# Reviewing an antibody Fv against the exodeoxyribonuclease VII small subunit

## The starting design and how it sits

The target is the small subunit of exodeoxyribonuclease VII from an actinomycetotal bacterium; with its large subunit, it forms an enzyme that degrades single-stranded DNA. The binder is an antibody Fv, a VH paired with a VL. Residues are numbered sequentially along each chain as shown, not by an antibody scheme.

Target sequence: MNDPLSELSARLEEAAQQLRAPDIEVDEALALIEECARLAAEASSQVDQRTRAALEPLPDLPGQLPLPTS

Starting binder, VH and VL: VH: EVQLLESGGGVVQPGGSLRLSCAASGFISEISTDNWVRQAPGRGLEWVSAISGLFGNTYYADSVKGRFTISRDNSKNTLYLQMNSLRAEDTAVYYCAKEEFDPYSPDGSGLSDYWGQGTLVTVSS VL: DIVMTQSPLSLPVTPGEPASISCRSSQSKSPKVSFSSVDWYLQKPGQSPQLLIYLDFFRASGVPDRFSGSGSGTDFTLKISRVEAEDVGVYYCMQNSLGPRTFGQGTRLEIK

The predicted pose of the binder on its target:
Amino acid sequence: MNDPLSELSARLEEAAQQLRAPDIEVDEALALIEECARLAAEASSQVDQRTRAALEPLPDLPGQLPLPTS
Amino acid sequence: EVQLLESGGGVVQPGGSLRLSCAASGFISEISTDNWVRQAPGRGLEWVSAISGLFGNTYYADSVKGRFTISRDNSKNTLYLQMNSLRAEDTAVYYCAKEEFDPYSPDGSGLSDYWGQGTLVTVSS
Amino acid sequence: DIVMTQSPLSLPVTPGEPASISCRSSQSKSPKVSFSSVDWYLQKPGQSPQLLIYLDFFRASGVPDRFSGSGSGTDFTLKISRVEAEDVGVYYCMQNSLGPRTFGQGTRLEIK
């Protein structure tokens, strides 16, 4: 199955290419920027999930919290 | 806990107007995209309108362009649909739907959606 | 406008068996700005719709991992690896084209 972070990165690169189009309309650019915000938020969630998995090699300990990601 | 409640449905004659409201209880991110979706009795879902989260851009299905207006009052946490020049084919249950994107969600998913129970609009003479 | 065509329209399934629903878009992209995704929704009997899959293959919050989405271009698929009785309802695909959205006509999943 495709890697979620790799897929999100590819979609962000596609959006960036379209934002650089010389004839892009303002409303289209704003819609793309909003979609980029959603893609970035999903990528942040994917990074957080991977960080939490890497920090839990043992069964869950009571009160342990996932490490925040940037 | 987020809950959505639609109101403003009713019976109206063709050519009439109604204003639907969707009040949210609980916290929803102000960057969420908000939608109206309708379902005629015994039929499938039809998207009606959306208002985007960050910039407030509005979008409409061709079947309602020029007749319906979506708006949002974030201070009241309420989404609106002004429906003018109503036609028999606008008869449906109207749902509001809101998305919330939280990259730090406890279950690891970034997106939740919330739907109201719907409000019935009947356009008949 | 984009037309989303689902198949099958009716899908009887034995519990525990897999199910697959297809969705085809009349266009993959707009002529000017091309960025779109497919979402999947379930409407259980007597309930409001709920999101299952967004951005082609991400599961929404609380959706079990027996649900998966895939596809590209104009052809998209929702799969349920093992159907449970609670999965009964009507499934819709929806194409999101940077604002405008279009639902398919729906697929009724039933337990036989």
């Amino acid at each position: 199955m495709n890697d979620p972070l790799s897929e999100l990165s590819a979609r962000l690169e596609e959006a960036a290419q379209q934002l650089r189009a010389p004839d892009i309309e303002v409303d289209e650019a704003l819609a793309l920027i909003e979609e980029c915000a959603r893609l970035a938020a999903e990528a942040s969630s994917q990074v957080d999930q991977r960080t939490r998995a890497a920090l839990e090699p043992l069964p869950d300990l009571p009160g342990q919290l996932p490490l925040p990601t940037s | 806990e987020v809950q959505l409640l639609e109101s403003g449905g009713g019976v109206v004659q063709p050519g009439g107007s109604l204003r639907l409201s969707c009040a949210a209880s609980g916290f929803i991110s102000e960057i969420s995209t908000d939608n109206w979706v309708r379902q005629a009795p015994g039929r499938g879902l039809e998207w009606v309108s959306a208002i985007s989260g960050l910039f407030g851009n509005t979008y409409y299905a061709d079947s309602v362009k020029g007749r319906f207006t979506i708006s949002r009052d974030n201070s009241k946490n309420t989404l609106y649909l002004q429906m003018n020049s109503l036609r028999a084919e606008d008869t449906a249950v109207y749902y509001c739907a809101k998305e919330e994107f939280d990259p730090y969600s406890p279950d690891g998913s970034g997106l939740s959606d919330y739907w109201g129970q719907g409000t019935l609009v009947t356009v008949s003479s | 406008d984009i037309v989303m065509t689902q198949s099958p329209l009716s899908l009887p399934v034995t519990p525990g068996e897999p199910a697959s629903i297809s969705c085809r878009s009349s266009q993959s992209k707009s002529p000017k700005v091309s960025f779109s995704s497919v979402d999947w929704y379930l409407q259980k009997p007597g309930q409001s719709p709920q999101l299952l899959i967004y951005l082609d293959f991400f599961r929404a919050s609380g959706v079990p991992d027996r649900f998966s989405g895939s596809g590209s271009g104009t052809d998209f698929t929702l799969k349920i690896s093992r159907v449970e009785a609670e999965d009964v309802g009507v499934y819709y695909c929806m194409q999101n084209s940077l604002g405008p959205r279009t639902f398919g006509q729906g697929t009724r999943l039933e337990i036989k």

Structures and outcomes alike are computed: a structure prediction model's view of the interface stands in for any measurement of what each change does.

In the starting model, both chains lie against helical stretches of the target. In VH, F55 (CDR-H2) rests against target L30, I33 and E34, while F101 (CDR-H3) covers A41 and E42. In VL, F35 (CDR-L1) meets R11, L32, E35 and L39, and F58 (CDR-L2) meets P4, L8, E42 and Q46. Charge matters too: VL D56 forms a salt bridge with target R11, but VL R101 sits close to target R38, a like charge. This design is the first baseline.

## VL V33I

Basically, V33I in CDR-L1 pushes predicted binding nowhere. V33 lies against target E28, and I33 does the same. Both side chains are aliphatic and differ little in size, which probably explains the small effect. Elsewhere, hydrogen bonds from VH T33 to R38 and from the VH G108 backbone to S45 disappear from the model. The baseline stays.

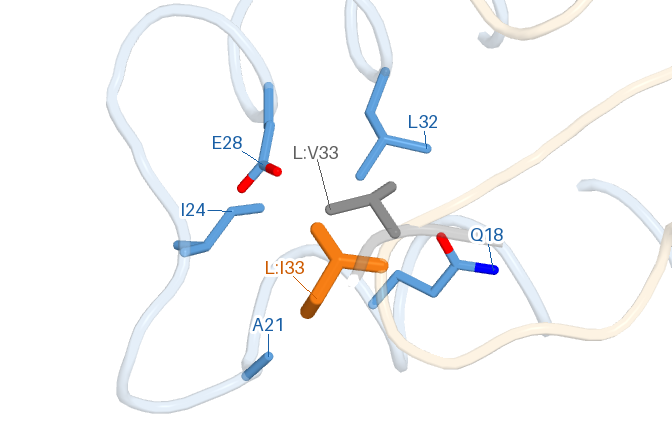
VL V33I beside target residues Q18, A21, I24, E28 and L32, with the old side chain in gray, the new one in orange and the target in blue. Each close-up shows one of several predicted models, with close polar atoms joined by dashes; the text goes by what most predictions agree on, which may be fewer bonds.

## VH G53I

G53I in the binder, when compared with the baseline, produces equivalent predicted binding. G53, in CDR-H2, only grazes target E34, and I53 finds no lasting partner there. The added greasy side chain probably gains little beside an acid. The neighboring L54 loses its backbone hydrogen bond to E34, while VL F35 picks up E14. The baseline is unchanged.

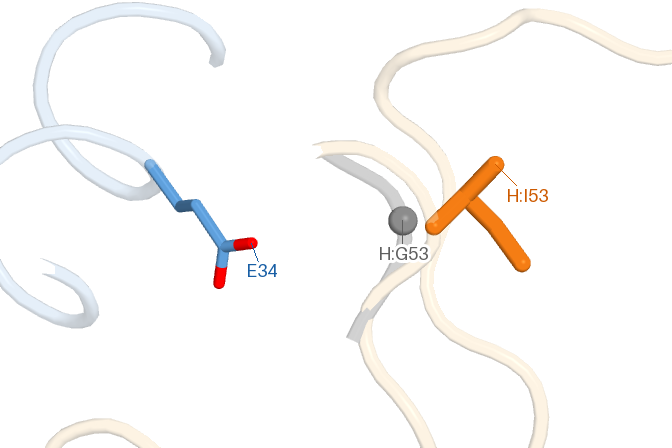
VH G53I near target residue E34.

## VH Y104H / VL F35I

For Y104H/F35I, predicted binding to the target is steady. In CDR-H3, Y104 is only marginally in contact with target D48, and H104 is much the same with D48 and R52. In CDR-L1, F35 touches R11, L32, E35 and L39, whereas I35 keeps L32 and E35, adds A15 and loses the other two. Isoleucine is still hydrophobic, which may preserve enough of the contact, but the paired mutant cannot show what either edit does alone. The baseline stays.

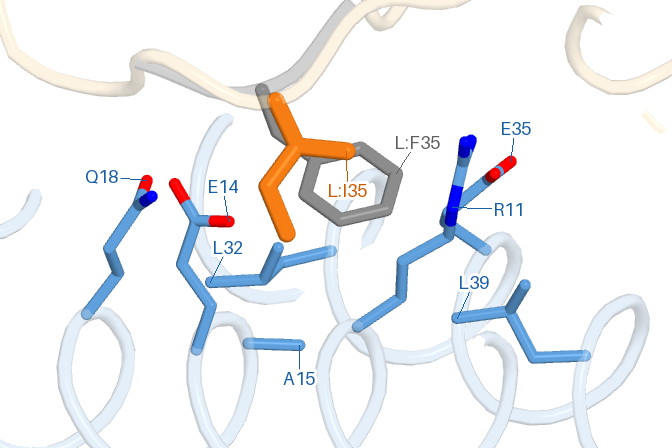
VL F35I among target residues R11, E14, A15, Q18, L32, E35 and L39.

## VH F101W

Adding F101W to the binder should make binding tighter, by prediction. F101, in CDR-H3, lies against target A41 and E42; W101 covers R38 and A41 instead. A larger aromatic surface on this patch is a plausible reason. The backbone of VH G110 also gains a hydrogen bond to E42. This mutant becomes the baseline.

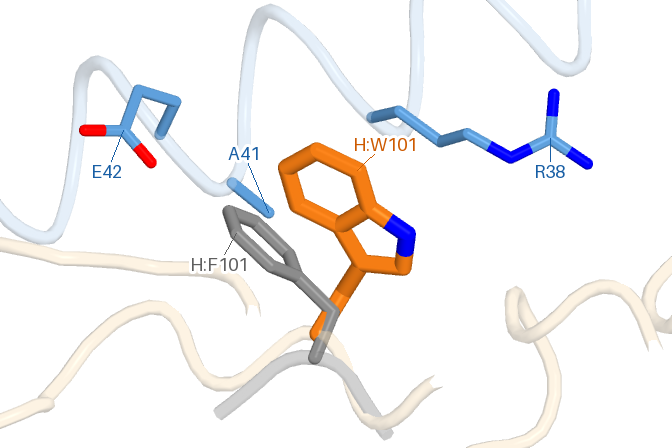
VH F101W near target residues R38, A41 and E42.

## VH P106D

Basically, P106D in CDR-H3 pushes predicted binding nowhere. P106 sits at the fringe of the interface near target Q49 and R52, and D106 stays near R52 alone. An acid suits an arginine in principle, but no salt bridge forms in this model, so the charge probably contributes little. The baseline, with W101, is kept.

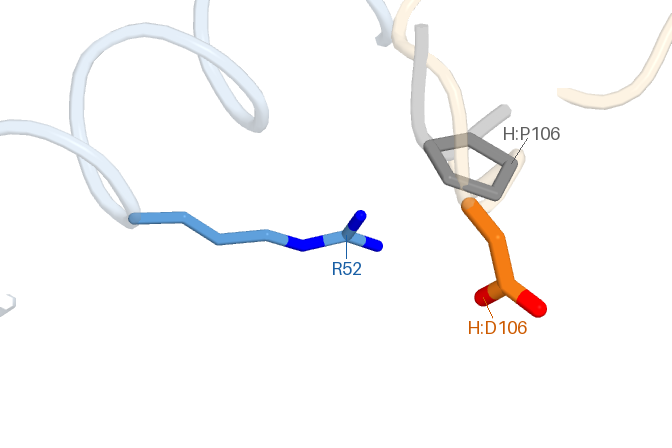
VH P106D near target residue R52.

## VL L55V

L55V in the binder, when compared with the baseline, produces looser predicted binding. L55, in CDR-L2, lies against target L39 and makes a backbone hydrogen bond to R11. V55 rests against R11 and no longer reaches L39; the smaller side chain likely gives up hydrophobic contact. VL F57 also loses M1 and VL L98 loses E35, while VL S34 gains a hydrogen bond to Q18. The mutant is dropped.

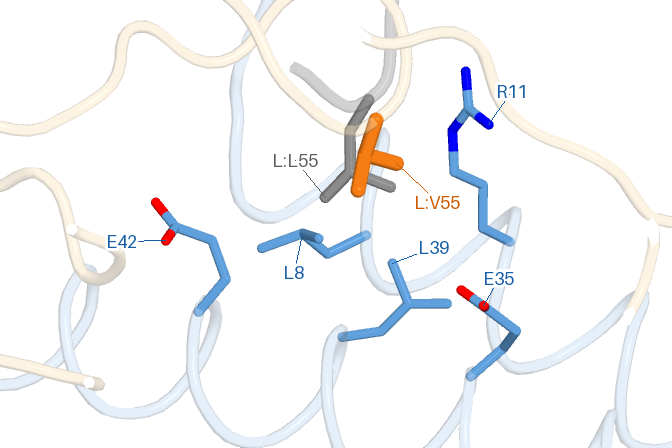
VL L55V among target residues L8, R11, E35, L39 and E42.

## VH F55L

For F55L, predicted binding to the target is lower. F55, in CDR-H2, covers target L30, I33 and E34. L55 keeps L30, E34 and the backbone hydrogen bond to E34, but loses I33. Leucine is hydrophobic too, so the missing aromatic bulk is the likelier cause. VH T33 also loses its hydrogen bond to R38, though W101 gains contact with E42. The baseline stays.

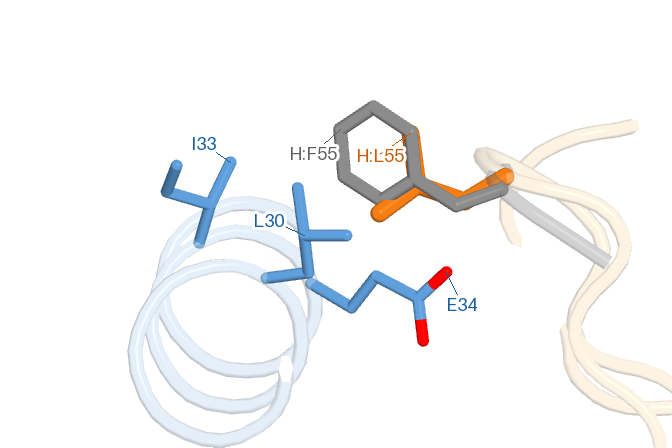
VH F55L near target residues L30, I33 and E34.

## VH G110D

Adding G110D to the binder should make binding much weaker, by prediction. G110, in CDR-H3, offers a backbone hydrogen bond to target E42. D110 instead brings a negative charge up against that same acid, and repulsion is the natural inference. A new hydrogen bond to S45 does not make up for it. VH T33 loses R38 and VL L98 loses A31. The mutant is not carried forward.

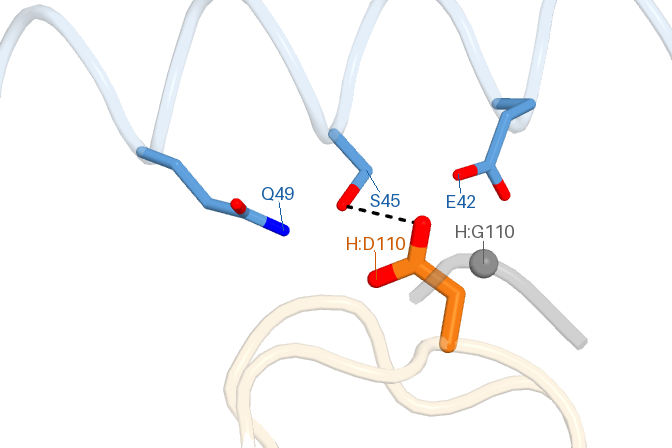
VH G110D near target residues E42, S45 and Q49.

## VL F58T

Basically, F58T in CDR-L2 pushes predicted binding sharply downward. F58 spans target P4, L8, E42 and Q46, while the model cannot place T58 against the target with any certainty. Threonine is small and polar, so the hydrophobic cover over P4 and L8 is probably what goes missing. The baseline stays.

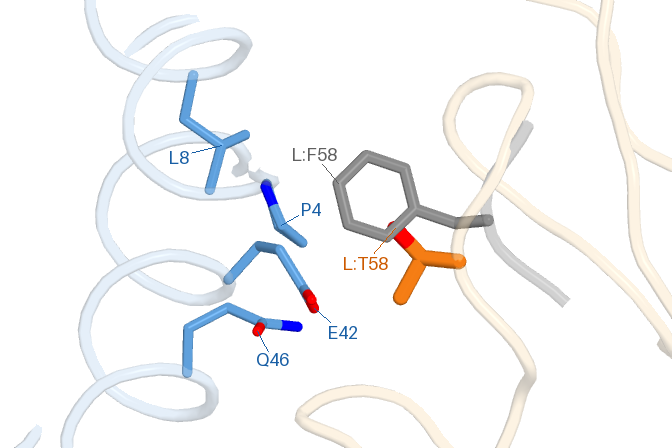
VL F58T near target residues P4, L8, E42 and Q46.

## VH G110A

G110A in the binder, when compared with the baseline, produces tighter predicted binding. G110 contributes its backbone hydrogen bond to target E42; A110 keeps that bond and also touches A41 and E42. A small nonpolar side chain seems to add contact here without cost. VL F35 gains A15, and VH T33 loses its hydrogen bond to R38. This mutant becomes the baseline, now carrying W101 and A110.

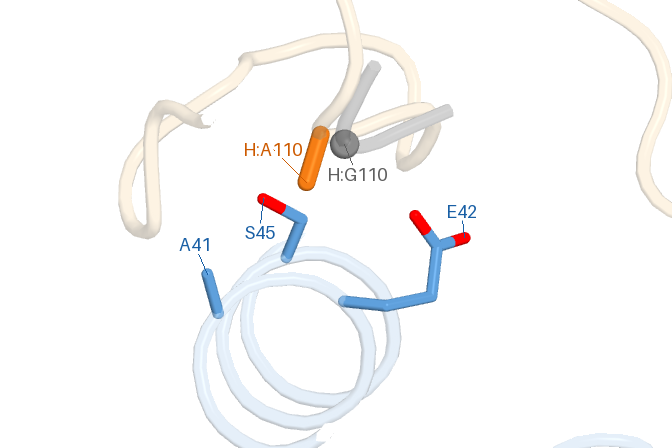
VH G110A near target residues A41, E42 and S45.

## VH D107S/A110H

For D107S/A110H, predicted binding to the target is far lower. Both edits are in CDR-H3. D107 makes only slight contact with target Q49, and S107 makes none that lasts. A110 gives up A41, E42 and its backbone hydrogen bond, and H110 lies against S45 instead. Backbone hydrogen bonds from VH P103 to S44 and S45, and from VH S105 to S45, vanish as well. Histidine's bulk may disturb the loop, but the two edits are not separated here. The baseline stays.

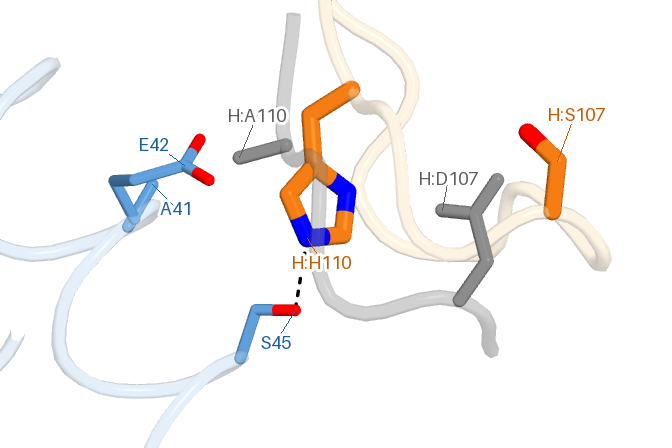
VH D107S/A110H near target residues A41, E42 and S45.

## VH A110V

Adding A110V to the binder should make binding weaker, by prediction. V110 still touches target A41 and E42, as A110 does, but the backbone hydrogen bond to E42 is gone, along with those from VH P103 to S44 and S45. The extra size is the likely culprit, since the side chain remains nonpolar. In CDR-H2, the backbone bond to E34 passes from F55 to G53. The mutant is dropped.

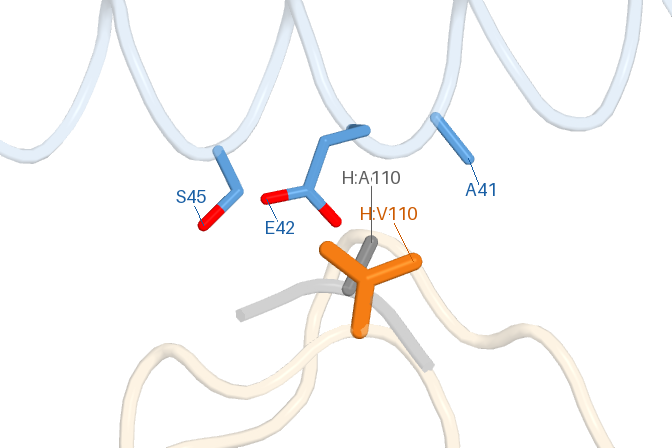
VH A110V near target residues A41, E42 and S45.

## VH S52H / VL D56E

Basically, S52H/D56E pushes predicted binding nowhere. In CDR-H2, S52 hydrogen-bonds to target E34; H52 keeps that bond and adds surface contact. In CDR-L2, both D56 and E56 form a salt bridge with R11, as expected when the charge is conserved. VH T33 regains R38 and the VH S109 backbone reaches S45, but VH F55 loses its contacts with E34. The edits remain unseparated, and the baseline stands.

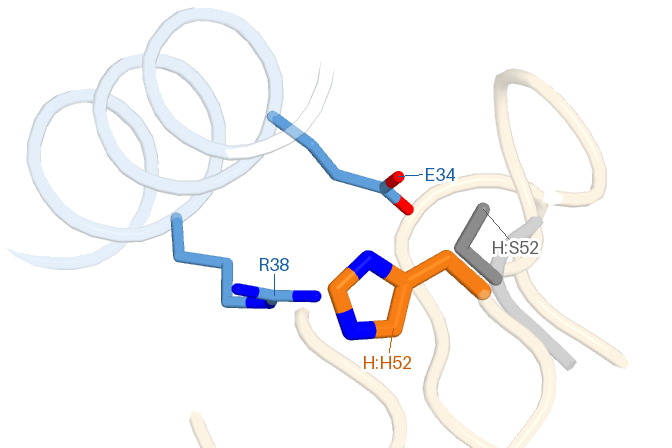
VH S52H near target residues E34 and R38.

## VH P106D, on the current baseline

P106D in the binder, when compared with the baseline, produces equivalent predicted binding. P106 is again peripheral, near target Q49 and R52. This time D106 does form a salt bridge with R52, as opposite charges can, and the VH S109 backbone gains a hydrogen bond to S45. The contacts do not explain why these additions bring no predicted benefit. The baseline stays.

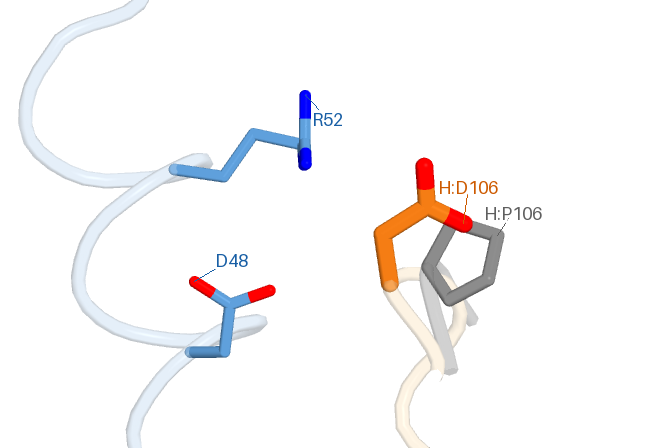
VH P106D near target residues D48 and R52.

## VH D107A

For D107A, predicted binding to the target is steady. D107, in CDR-H3, has only a glancing contact with target Q49, and so does A107. Removing a charge that has no close partner probably costs little. The VH S109 backbone again gains a hydrogen bond to S45. The baseline is unchanged.

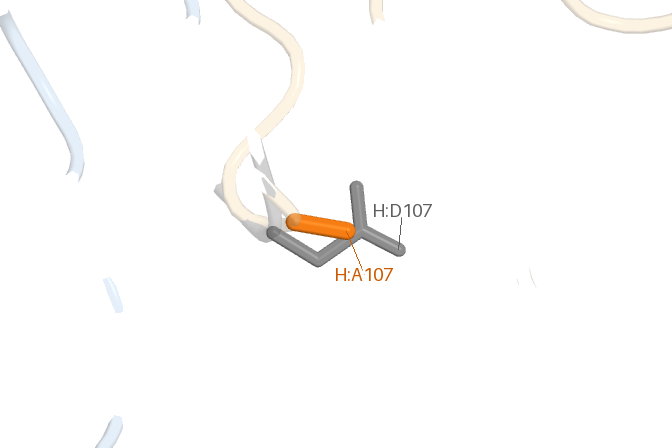
VH D107A, where no target residue is close enough to be drawn.

## VH Y104N / VL P31S

Adding Y104N/P31S to the binder should make binding tighter, by prediction. In CDR-H3, Y104 skims target S45, D48 and R52, and N104 stays near D48 only. In CDR-L1, P31 has no lasting partner, whereas S31 hydrogen-bonds to E28 and rests against it; VL V33 also reaches I24. The new polar contact with an acid may help, but the edits come together, so neither can claim the gain. This mutant becomes the baseline.

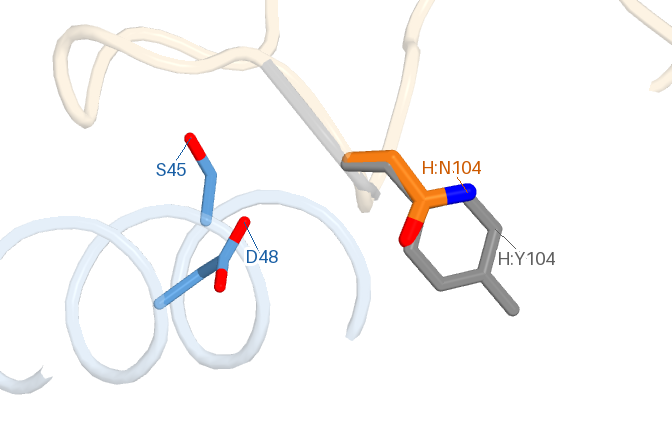
VH Y104N near target residues S45 and D48.

## The best design

The best design carries F101W, Y104N and G110A in VH and P31S in VL. It is predicted to bind far better than the starting design, though the model is only moderately confident in its interface.

Final binder, VH and VL: VH: EVQLLESGGGVVQPGGSLRLSCAASGFISEISTDNWVRQAPGRGLEWVSAISGLFGNTYYADSVKGRFTISRDNSKNTLYLQMNSLRAEDTAVYYCAKEEWDPNSPDGSALSDYWGQGTLVTVSS VL: DIVMTQSPLSLPVTPGEPASISCRSSQSKSSKVSFSSVDWYLQKPGQSPQLLIYLDFFRASGVPDRFSGSGSGTDFTLKISRVEAEDVGVYYCMQNSLGPRTFGQGTRLEIK

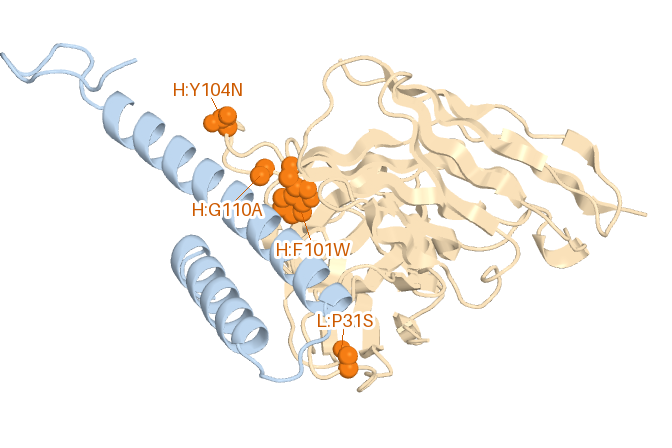
The whole final complex, with the target in pale blue, the binder in pale orange and the side chains that differ from the start as orange spheres.

## What this target wants from a binder

The predictions favor large hydrophobic side chains over the target's helices. VL F58 over P4 and L8 is the clearest case, with threonine far worse. VH F55 does better than leucine, VL L55 better than valine, and tryptophan better than phenylalanine at VH 101. VL F35 is less certain: isoleucine was tolerated, but only alongside another edit.

VH 110, beside A41 and E42, wants something small and uncharged. Alanine is favored over glycine, valine is worse and aspartate far worse. Histidine also fared badly, though together with D107S. Avoid bulk here, and above all a negative charge facing E42.

Elsewhere, match charge to the target. An acid at VL 56 suits R11, and polar groups at VH 52 and VL 31 can meet E34 and E28, although the benefit of S31 is not separated from that of N104. VH 53, 106 and 107 and VL 33 look tolerant of the single edits tried, so they offer room for other needs but little predicted gain so far.

Finally, be wary of counting single hydrogen bonds. The one from VH T33 to R38 disappears in better, equivalent and worse mutants alike, so it says little by itself about predicted binding.